Reshaping a minibinder for a bacterial phosphatase domain

A methionine at the very tip of the target chain marked this binding site, beginning a strand that the binder gripped along both edges. The target was a PPM-type phosphatase domain-containing protein from a Chitinophagaceae bacterium, and the binder was a 66-residue miniprotein. All structures and binding outcomes here came from a prediction model, and none was measured.

Target sequence: MLLCRVFTKEPPVVKEPEKEEIRSFVVPKPGEVECGDGFYFKKSKEHIRLFLGDGLGHGKEASLAVQKAIEAFKLCPETDAVEILRFIHLSVKRTRGLVGTVAVFHIAEQKWKVCGVGNISTRFFGPASSKTHSPYNGIIGLNMPNSMHEQEVDYERGQCIVLCSDGIKSKWEILKFPGILRHDLSLLTASIFKEYARNTDDMSIASCKLNV

Starting binder: GSLKMQILMFPVLADNGKIYYFVLVLEKGKSIMNPKRFSTKEDAEKYLKTLIDNPDYYVEMEELNI

Computed backbone of the complex, before any changes:
């Protein structure tokens, strides 16, 4: 992997450190312009809300489903991951449907609360532990379980959450990239993408690291 | 001088055996960054050159084994 650093002659501008680092790559299937995957996030004083969606099929119909899901996510006032998924579900009923995962960080509780429908891979990595979310079976917009519960994951310093669509192979391991956590989160995200992207379908990966 | 941006260039071996080349521009504080895909290393390198071809730029390159 080639890294190119570009500097200007201008004086350095002091920038404040990021409290929350969020990085995402969303890449359409080769030969397609429109992507059937999508990612969005919302920050407030109380919550950080993440959404990764993967529209059924590919091309324009998959893109429409995920775009409508993201529009619903933007407008949704809820902070419970299950209720956010239900809001999206009602908003995308006239589409082909999608799979998706919502993850909400509750700043006061110092916890992630996550719920997924379909095959979005969601994994947590920290110095003391790693965890994988077990999503529910279903299709948002078509058939979603009537009874769903958030999975809770305690925050630990240095913890990262990573969400992947099925365009990214799910068996990646952080230990394969020694020293990667000392670099910018984008380098971790890019390293997973480089080694595990199938590049035969829509591909999406999103990562978040909290510096709280 | 101040850091304006970082650029990653890397190959991806697709499941069909084809190699694609990605160029990704990293800007501090930007969360949604979509890499650009190229079918050849030459086209990826041409694109990289367009990003850094500025007389006011100082460029440092490093090969990462990641």
């Amino acid at each position: 992997m080639l890294l190119c650093r570009v500097f200007t002659k201008e004086p350095p501008v002091v920038k404040e450190p990021e409290k929350e680092e969020i990085r995402s790559f969303v890449v359409p299937k080769p030969g397609e312009v429109e992507c059937g995957d999508g990612f969005y996030f919302k920050k407030s004083k109380e919550h950080i809300r993440l959404f990764l969606g993967d529209g059924l099929g590919h091309g324009k119909e998959a893109s429409l489903a995920v775009q409508k899901a993201i529009e619903a996510f933007k407008l949704c006032p809820e902070t419970d991951a299950v209720e956010i998924l239900r809001f999206i579900h009602l908003s995308v009923k006239r589409t082909r449907g999608l799979v998706g995962t919502v993850a909400v960080f509750h700043i006061a509780e110092q916890k992630w609360k996550v719920c997924g429908v379909g095959n979005i891979s969601t994994r947590f990595f920290g110095p003391a532990s790693s965890k994988t979310h077990s999503p529910y079976n279903g299709i948002i917009g078509l058939n979603m379980p009537n009874s769903m519960h958030e999975q809770e994951v305690d925050y630990e310093r240095g913890q990262c959450i990573v969400l992947c669509s099925d365009g990214i192979k799910s068996k990646w391991e952080i230990l394969k990239f020694p020293g990667i956590l000392r670099h910018d989160l984008s380098l971790l995200t890019a390293s997973i993408f480089k080694e595990y992207a199938r590049n035969t379908d829509d591909m999406s990966i999103a990562s978040c690291k909290l510096n709280v | 001088g101040s850091l304006k941006m970082q650029i990653l260039m890397f190959p991806v071996l697709a499941d069909n055996g084809k190699i694609y080349y990605f160029v990704l521009v990293l800007e501090k504080g930007k969360s949604i960054m979509n890499p650009k895909r190229f079918s050849t290393k030459e086209d990826a390198e041409k694109y990289l050159k367009t990003l850094i071809d500025n007389p006011d730029y100082y460029v440092e390159m490093e090969e990462l084994n990641i």

The binder's first and fourth strands formed backbone hydrogen bonds on either side of the target strand that began at Met1. Other binder residues reached the target's Ile22 to Pro30 stretch and the region around its Phe193. Each step added mutations to the reference, meaning the best design so far, and was compared with it.

Step 1. Y58K+L64I was predicted to be neutral for binding. Lysine at binder position 58 kept the backbone hydrogen bond to the target's Phe7 but lost tyrosine's contact with Lys9. Isoleucine at 64 still met the target's Met1 and Leu3, though no longer Leu187. Both stayed paired with the target strand, which may have mattered more than the lost contacts.

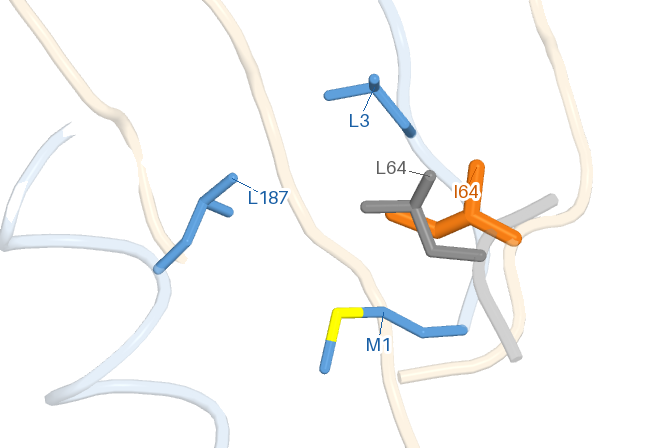
L64I near the target's Met1, Leu3 and Leu187, with the old side chain in gray, the new one in orange and target residues in blue. Each close-up shows one of several predicted models, with close polar atoms joined by dashes; the text counts only contacts that most of the models share.

Step 2. In silico, Y57F+E63R left affinity for the target about the same. Phenylalanine lay against the target's Val6 and Thr8 just as the binder's Tyr57 had, suggesting little need for the hydroxyl. Arginine at 63 gave up glutamate's hydrogen bond to the backbone of target Met1 and only grazed that residue.

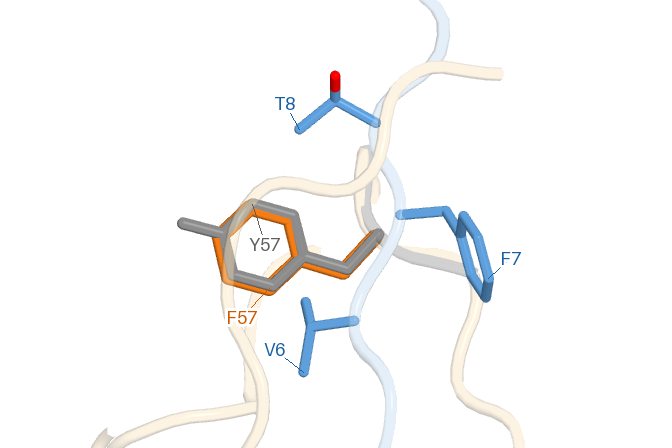
Y57F beside the target's Val6, Phe7 and Thr8.

Step 3. Y57R was expected to leave binding as it was. The arginine held on to the target's Val6 but let go of Thr8. Its long hydrocarbon stem could plausibly stand in for part of the ring, so binder position 57 did not appear to require an aromatic residue.

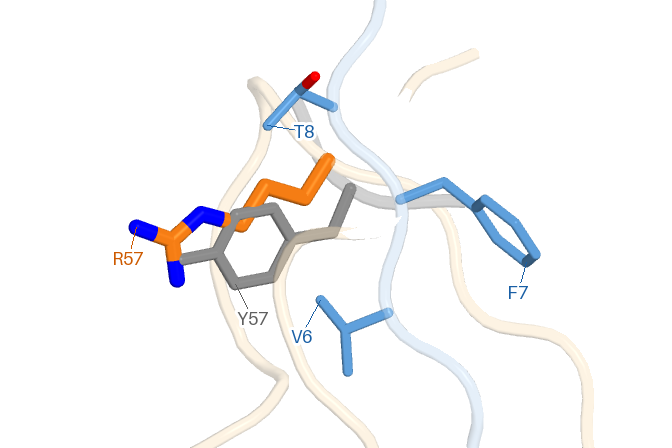
Y57R with the target's Val6, Phe7 and Thr8.

Step 4. Introduced into this binder, Y20F was a neutral change for predicted binding. Both rings rested on the target's Pro30 and Asn199. The tyrosine hydroxyl had made no hydrogen bond to the target, so there was probably little to lose by removing it.

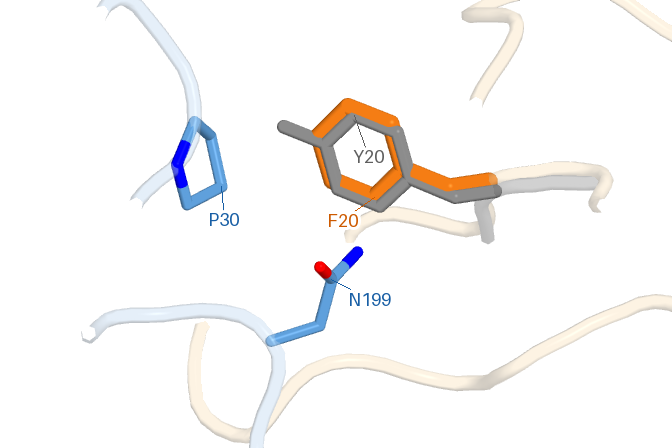
Y20F next to the target's Pro30 and Asn199.

Step 5. L3M on the target: a probable wash, by the model's estimate. In the binder's first strand, methionine leaned on the target's Arg5 and Phe7 as leucine had. One medium-sized nonpolar side chain apparently covered this surface as well as the other.

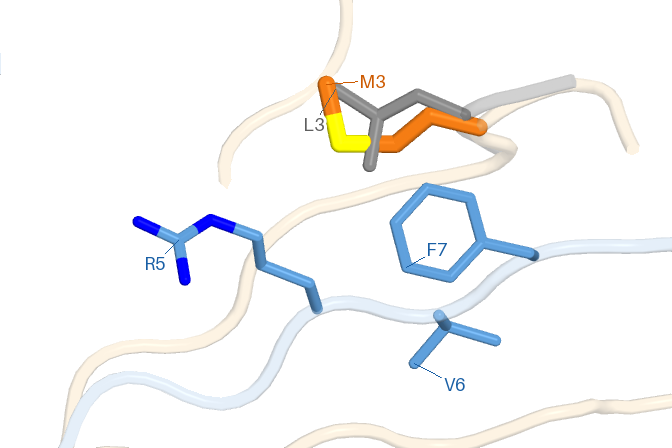
L3M alongside the target's Arg5, Val6 and Phe7.

Step 6. Per the model, Q6I probably did not alter affinity for the target. Glutamine and isoleucine both touched the target's Leu3. A branched hydrophobic residue might have seemed a natural fit beside a leucine and within a strand, but it found no additional partner.

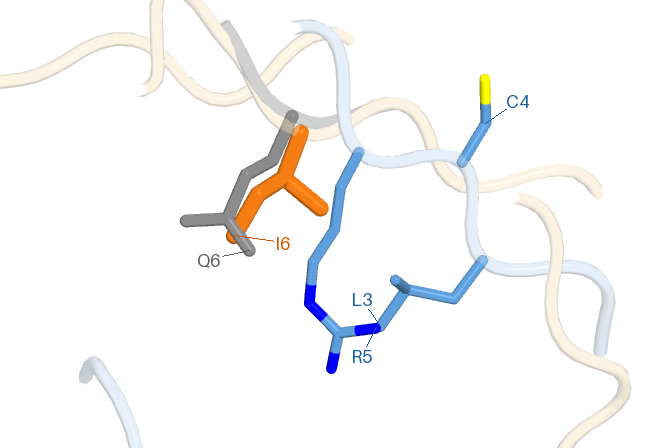
Q6I near the target's Leu3, Cys4 and Arg5.

Step 7. I7Q+L48R was computed to be neutral for binding. Glutamine preserved both the backbone bonding and the side-chain contact that the binder's Ile7 had with target Cys4. In the binder's helix, arginine at 48 settled against the target's Leu2, which leucine had only brushed. Both new side chains are polar, but their carbon stems may have made adequate packing surfaces.

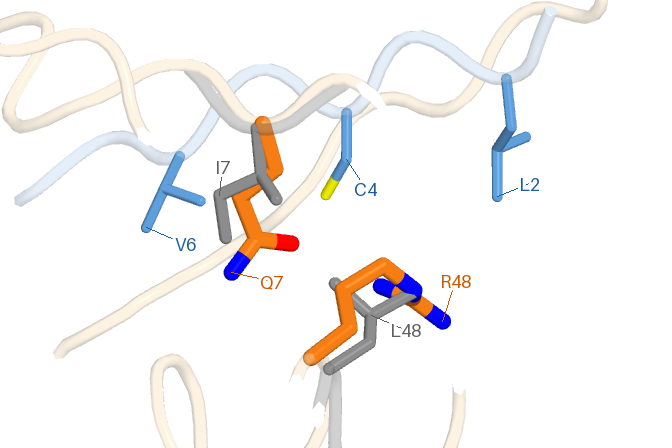
I7Q and L48R around the target's Leu2, Cys4 and Val6.

Step 8. In silico, K30W+E63L made no real difference to affinity. Tryptophan in the binder's loop stayed as marginal to the target's Ile22 and Arg23 as lysine had been. Leucine at 63 lost the hydrogen bond to target Met1 and merely skimmed Met1 and Leu2. The added hydrophobic surface seemed to go largely unused.

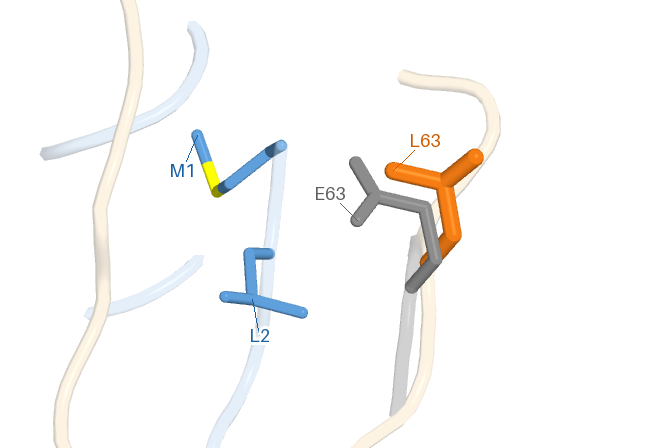
E63L by the target's Met1 and Leu2.

Step 9. P55Q was expected to leave binding unchanged. Neither proline nor glutamine kept up any contact with the target from this binder loop. Replacing proline can loosen a backbone, but any such effect did not show in the outcome.

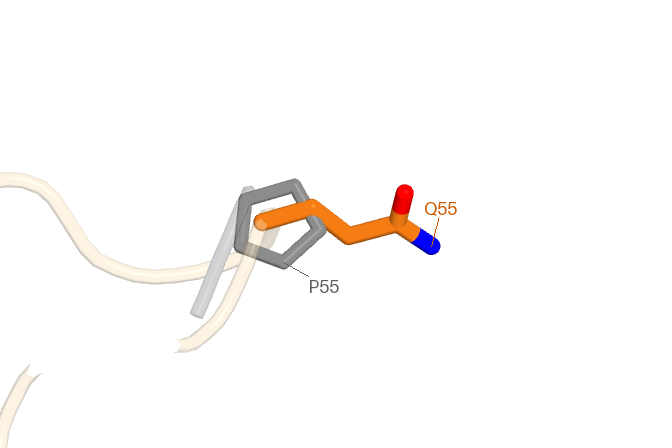
P55Q, with no target residue close enough to be drawn.

Step 10. Introduced into this binder, I7V was a neutral change for modelled binding. Valine kept the backbone bond to the target's Cys4 but, being a carbon shorter, lost the side-chain contact. The binder's Leu48 now touched Cys4 and its Ile52 touched target Val6, so the neighbors may have made up the difference.

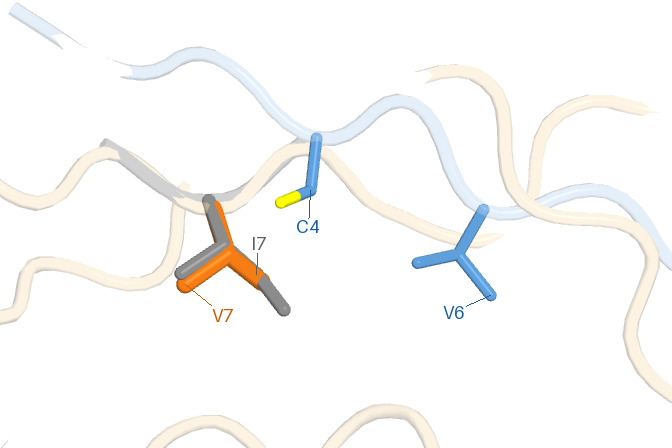
I7V opposite the target's Cys4 and Val6.

Step 11. E62R on the target: another probable wash in the prediction. Reversing the charge broke the salt bridge from binder position 62 to the target's Arg5, while the backbone bond to target Leu3 survived. The binder's Glu60 took over the bridge, which could explain why an apparently disruptive mutation cost so little.

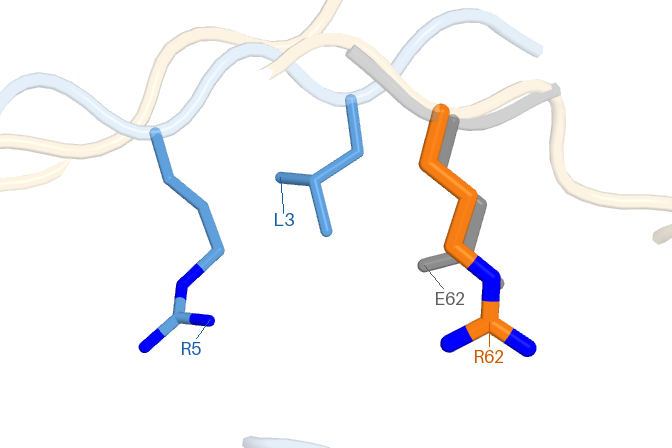
E62R near the target's Leu3 and Arg5.

Step 12. Per the model, L8R probably lowered affinity for the target. The binder's Leu8 had nestled among the target's Met1, Leu3 and Leu187, whereas arginine retained only Leu3. The binder's Phe10 also lost touch with target Phe193, and its Gln6 with target Leu3. A charged group was likely a poor fit for this greasy cluster, where it gained no salt bridge. The starting design remained the reference.

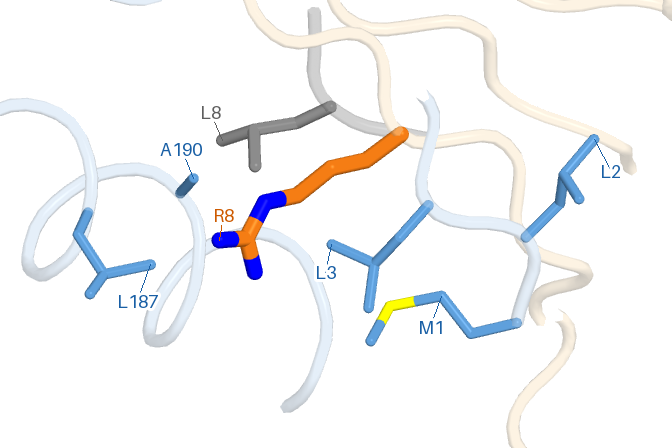
L8R among the target's Met1, Leu2, Leu3, Leu187 and Ala190.

Step 13. L26R+E63Y was predicted to be favorable for binding. The binder's Leu26 had rested on target Ser186. Arginine instead formed salt bridges with the target's Glu18 and Asp184, though it also lay against the like-charged Arg23. Tyrosine at 63 traded glutamate's hydrogen bond for packing against target Met1. The new charge pairing was a plausible source of the gain, but the mutations arrived together and neither could be credited alone. Both were carried into the new reference.

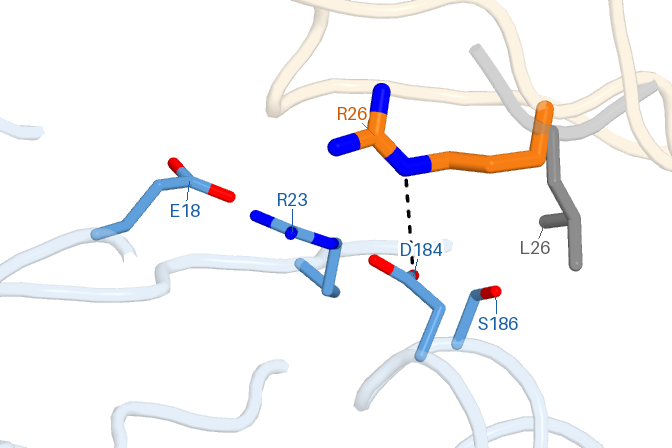
L26R with the target's Glu18, Arg23, Asp184 and Ser186.

Step 14. In silico, S2D left affinity about where it was. Aspartate maintained serine's backbone bonds to the target's Thr8 and Glu10, while placing a negative charge close to that glutamate. Any repulsion was apparently mild or offset, perhaps because the end of the binder chain could adjust.

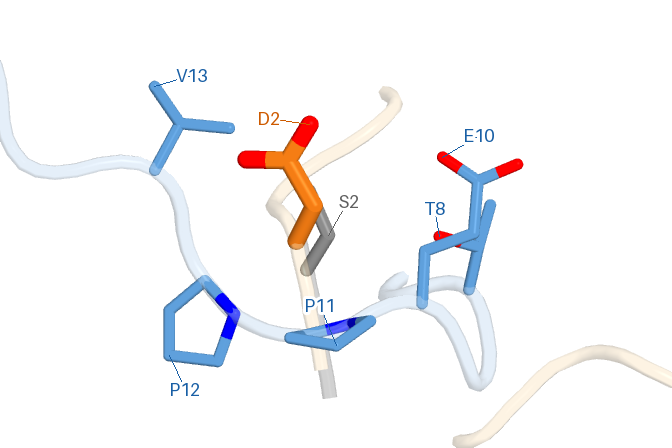
S2D along the target's Thr8, Glu10, Pro11 and Pro12.

Step 15. R26L+E60D was expected to weaken binding. Restoring leucine at binder position 26 removed the salt bridges to the target's Glu18 and Asp184. Aspartate at 60 gained a bridge to target Arg5, as did the binder's Glu62, but lost glutamate's contact with target Phe7. With Tyr63 still in the binder, the decline supported a role for Arg26, although E60D may have shared responsibility. The reference kept Arg26 and Glu60.

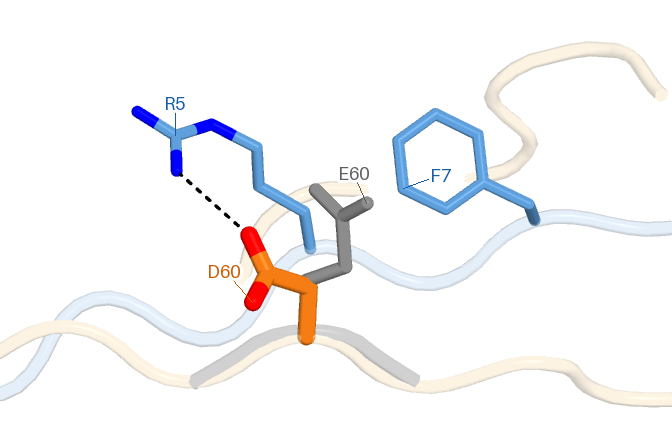
E60D beside the target's Arg5 and Phe7.

Step 16. Introduced into this binder, V12L was an improvement for predicted binding. In the reference, the binder's Val12 had touched only the target's Phe193, and the longer leucine also reached Lys194 and Asn199. Some nearby contacts faded, while the binder's Phe22 and Met33 picked up target Val27 and Phe25, respectively. Leucine probably filled the space beside the target helix more fully. This design became the reference.

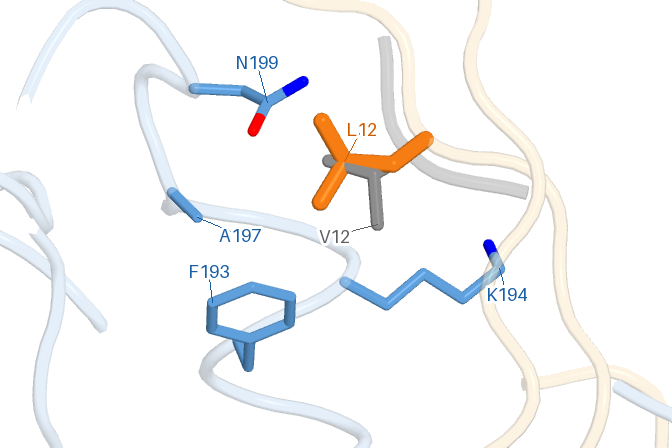
V12L against the target's Phe193, Lys194, Ala197 and Asn199.

Step 17. S31A+E62K on the target: a probable wash, as modelled. Alanine lost serine's hydrogen bond to the backbone of target Ile22, yet still touched Ile22 and Phe41 and stayed backbone-bonded to Ser24. Lysine at binder position 62 kept the backbone bond to target Leu3. Glu62 had no salt bridge in this reference, so the charge reversal likely sacrificed little.

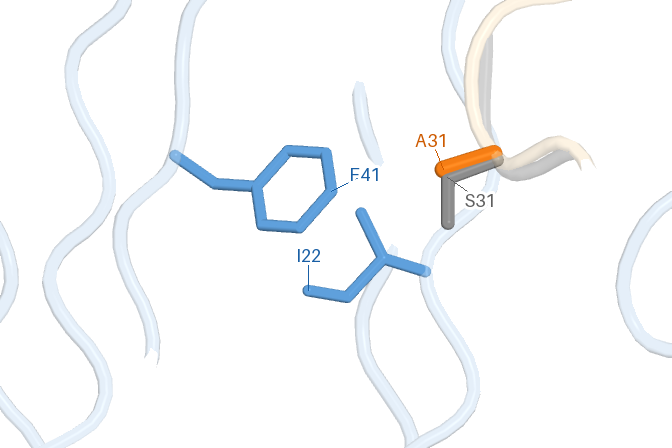
S31A near the target's Ile22 and Phe41.

The best design overall came from step 16 and carried V12L+L26R+E63Y. Its predicted binding was far better than that of the starting design, and the model was confident in its interface.

Final binder: GSLKMQILMFPLLADNGKIYYFVLVREKGKSIMNPKRFSTKEDAEKYLKTLIDNPDYYVEMEYLNI

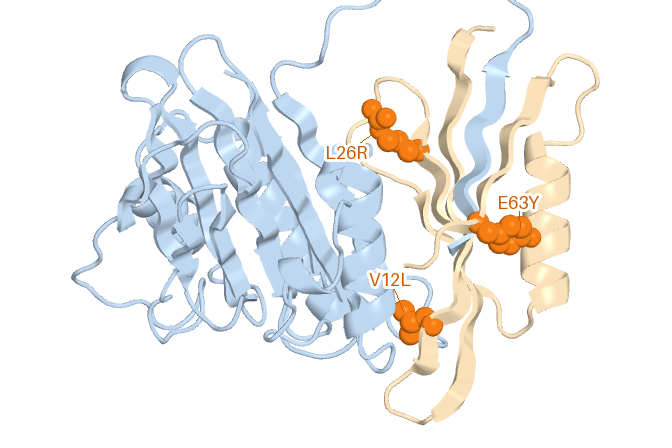
The whole final complex, with the target in pale blue, the binder in pale orange and the side chains that differ from the start as orange spheres.

What the predictions favored for this target began with backbone pairing on both edges of its first strand, from binder residues 2 to 9 and 58 to 64. Several side chains there, including those at 3, 6, 7 and 62, could change with little effect. Binder position 8 was more demanding, preferring leucine to arginine against the target's Met1, Leu3 and Leu187.

Beyond that strand, the predictions favored leucine over valine at binder position 12, long enough to span the target's Phe193, Lys194 and Asn199. They also favored arginine at 26, whose bridge to target Asp184 persisted in the final design, in combination with tyrosine at 63 beside the target's first residues. The binder's Phe10 and Phe22 against target Phe193, and its Asp15 bridging target Lys169 and Arg198, were also part of the final interface but were never varied.

The changes to avoid, by these predictions, were putting a charge into the nonpolar cluster at binder position 8, and giving up Arg26 while shortening Glu60. Extra hydrophobic bulk that only grazed the target brought no computed benefit.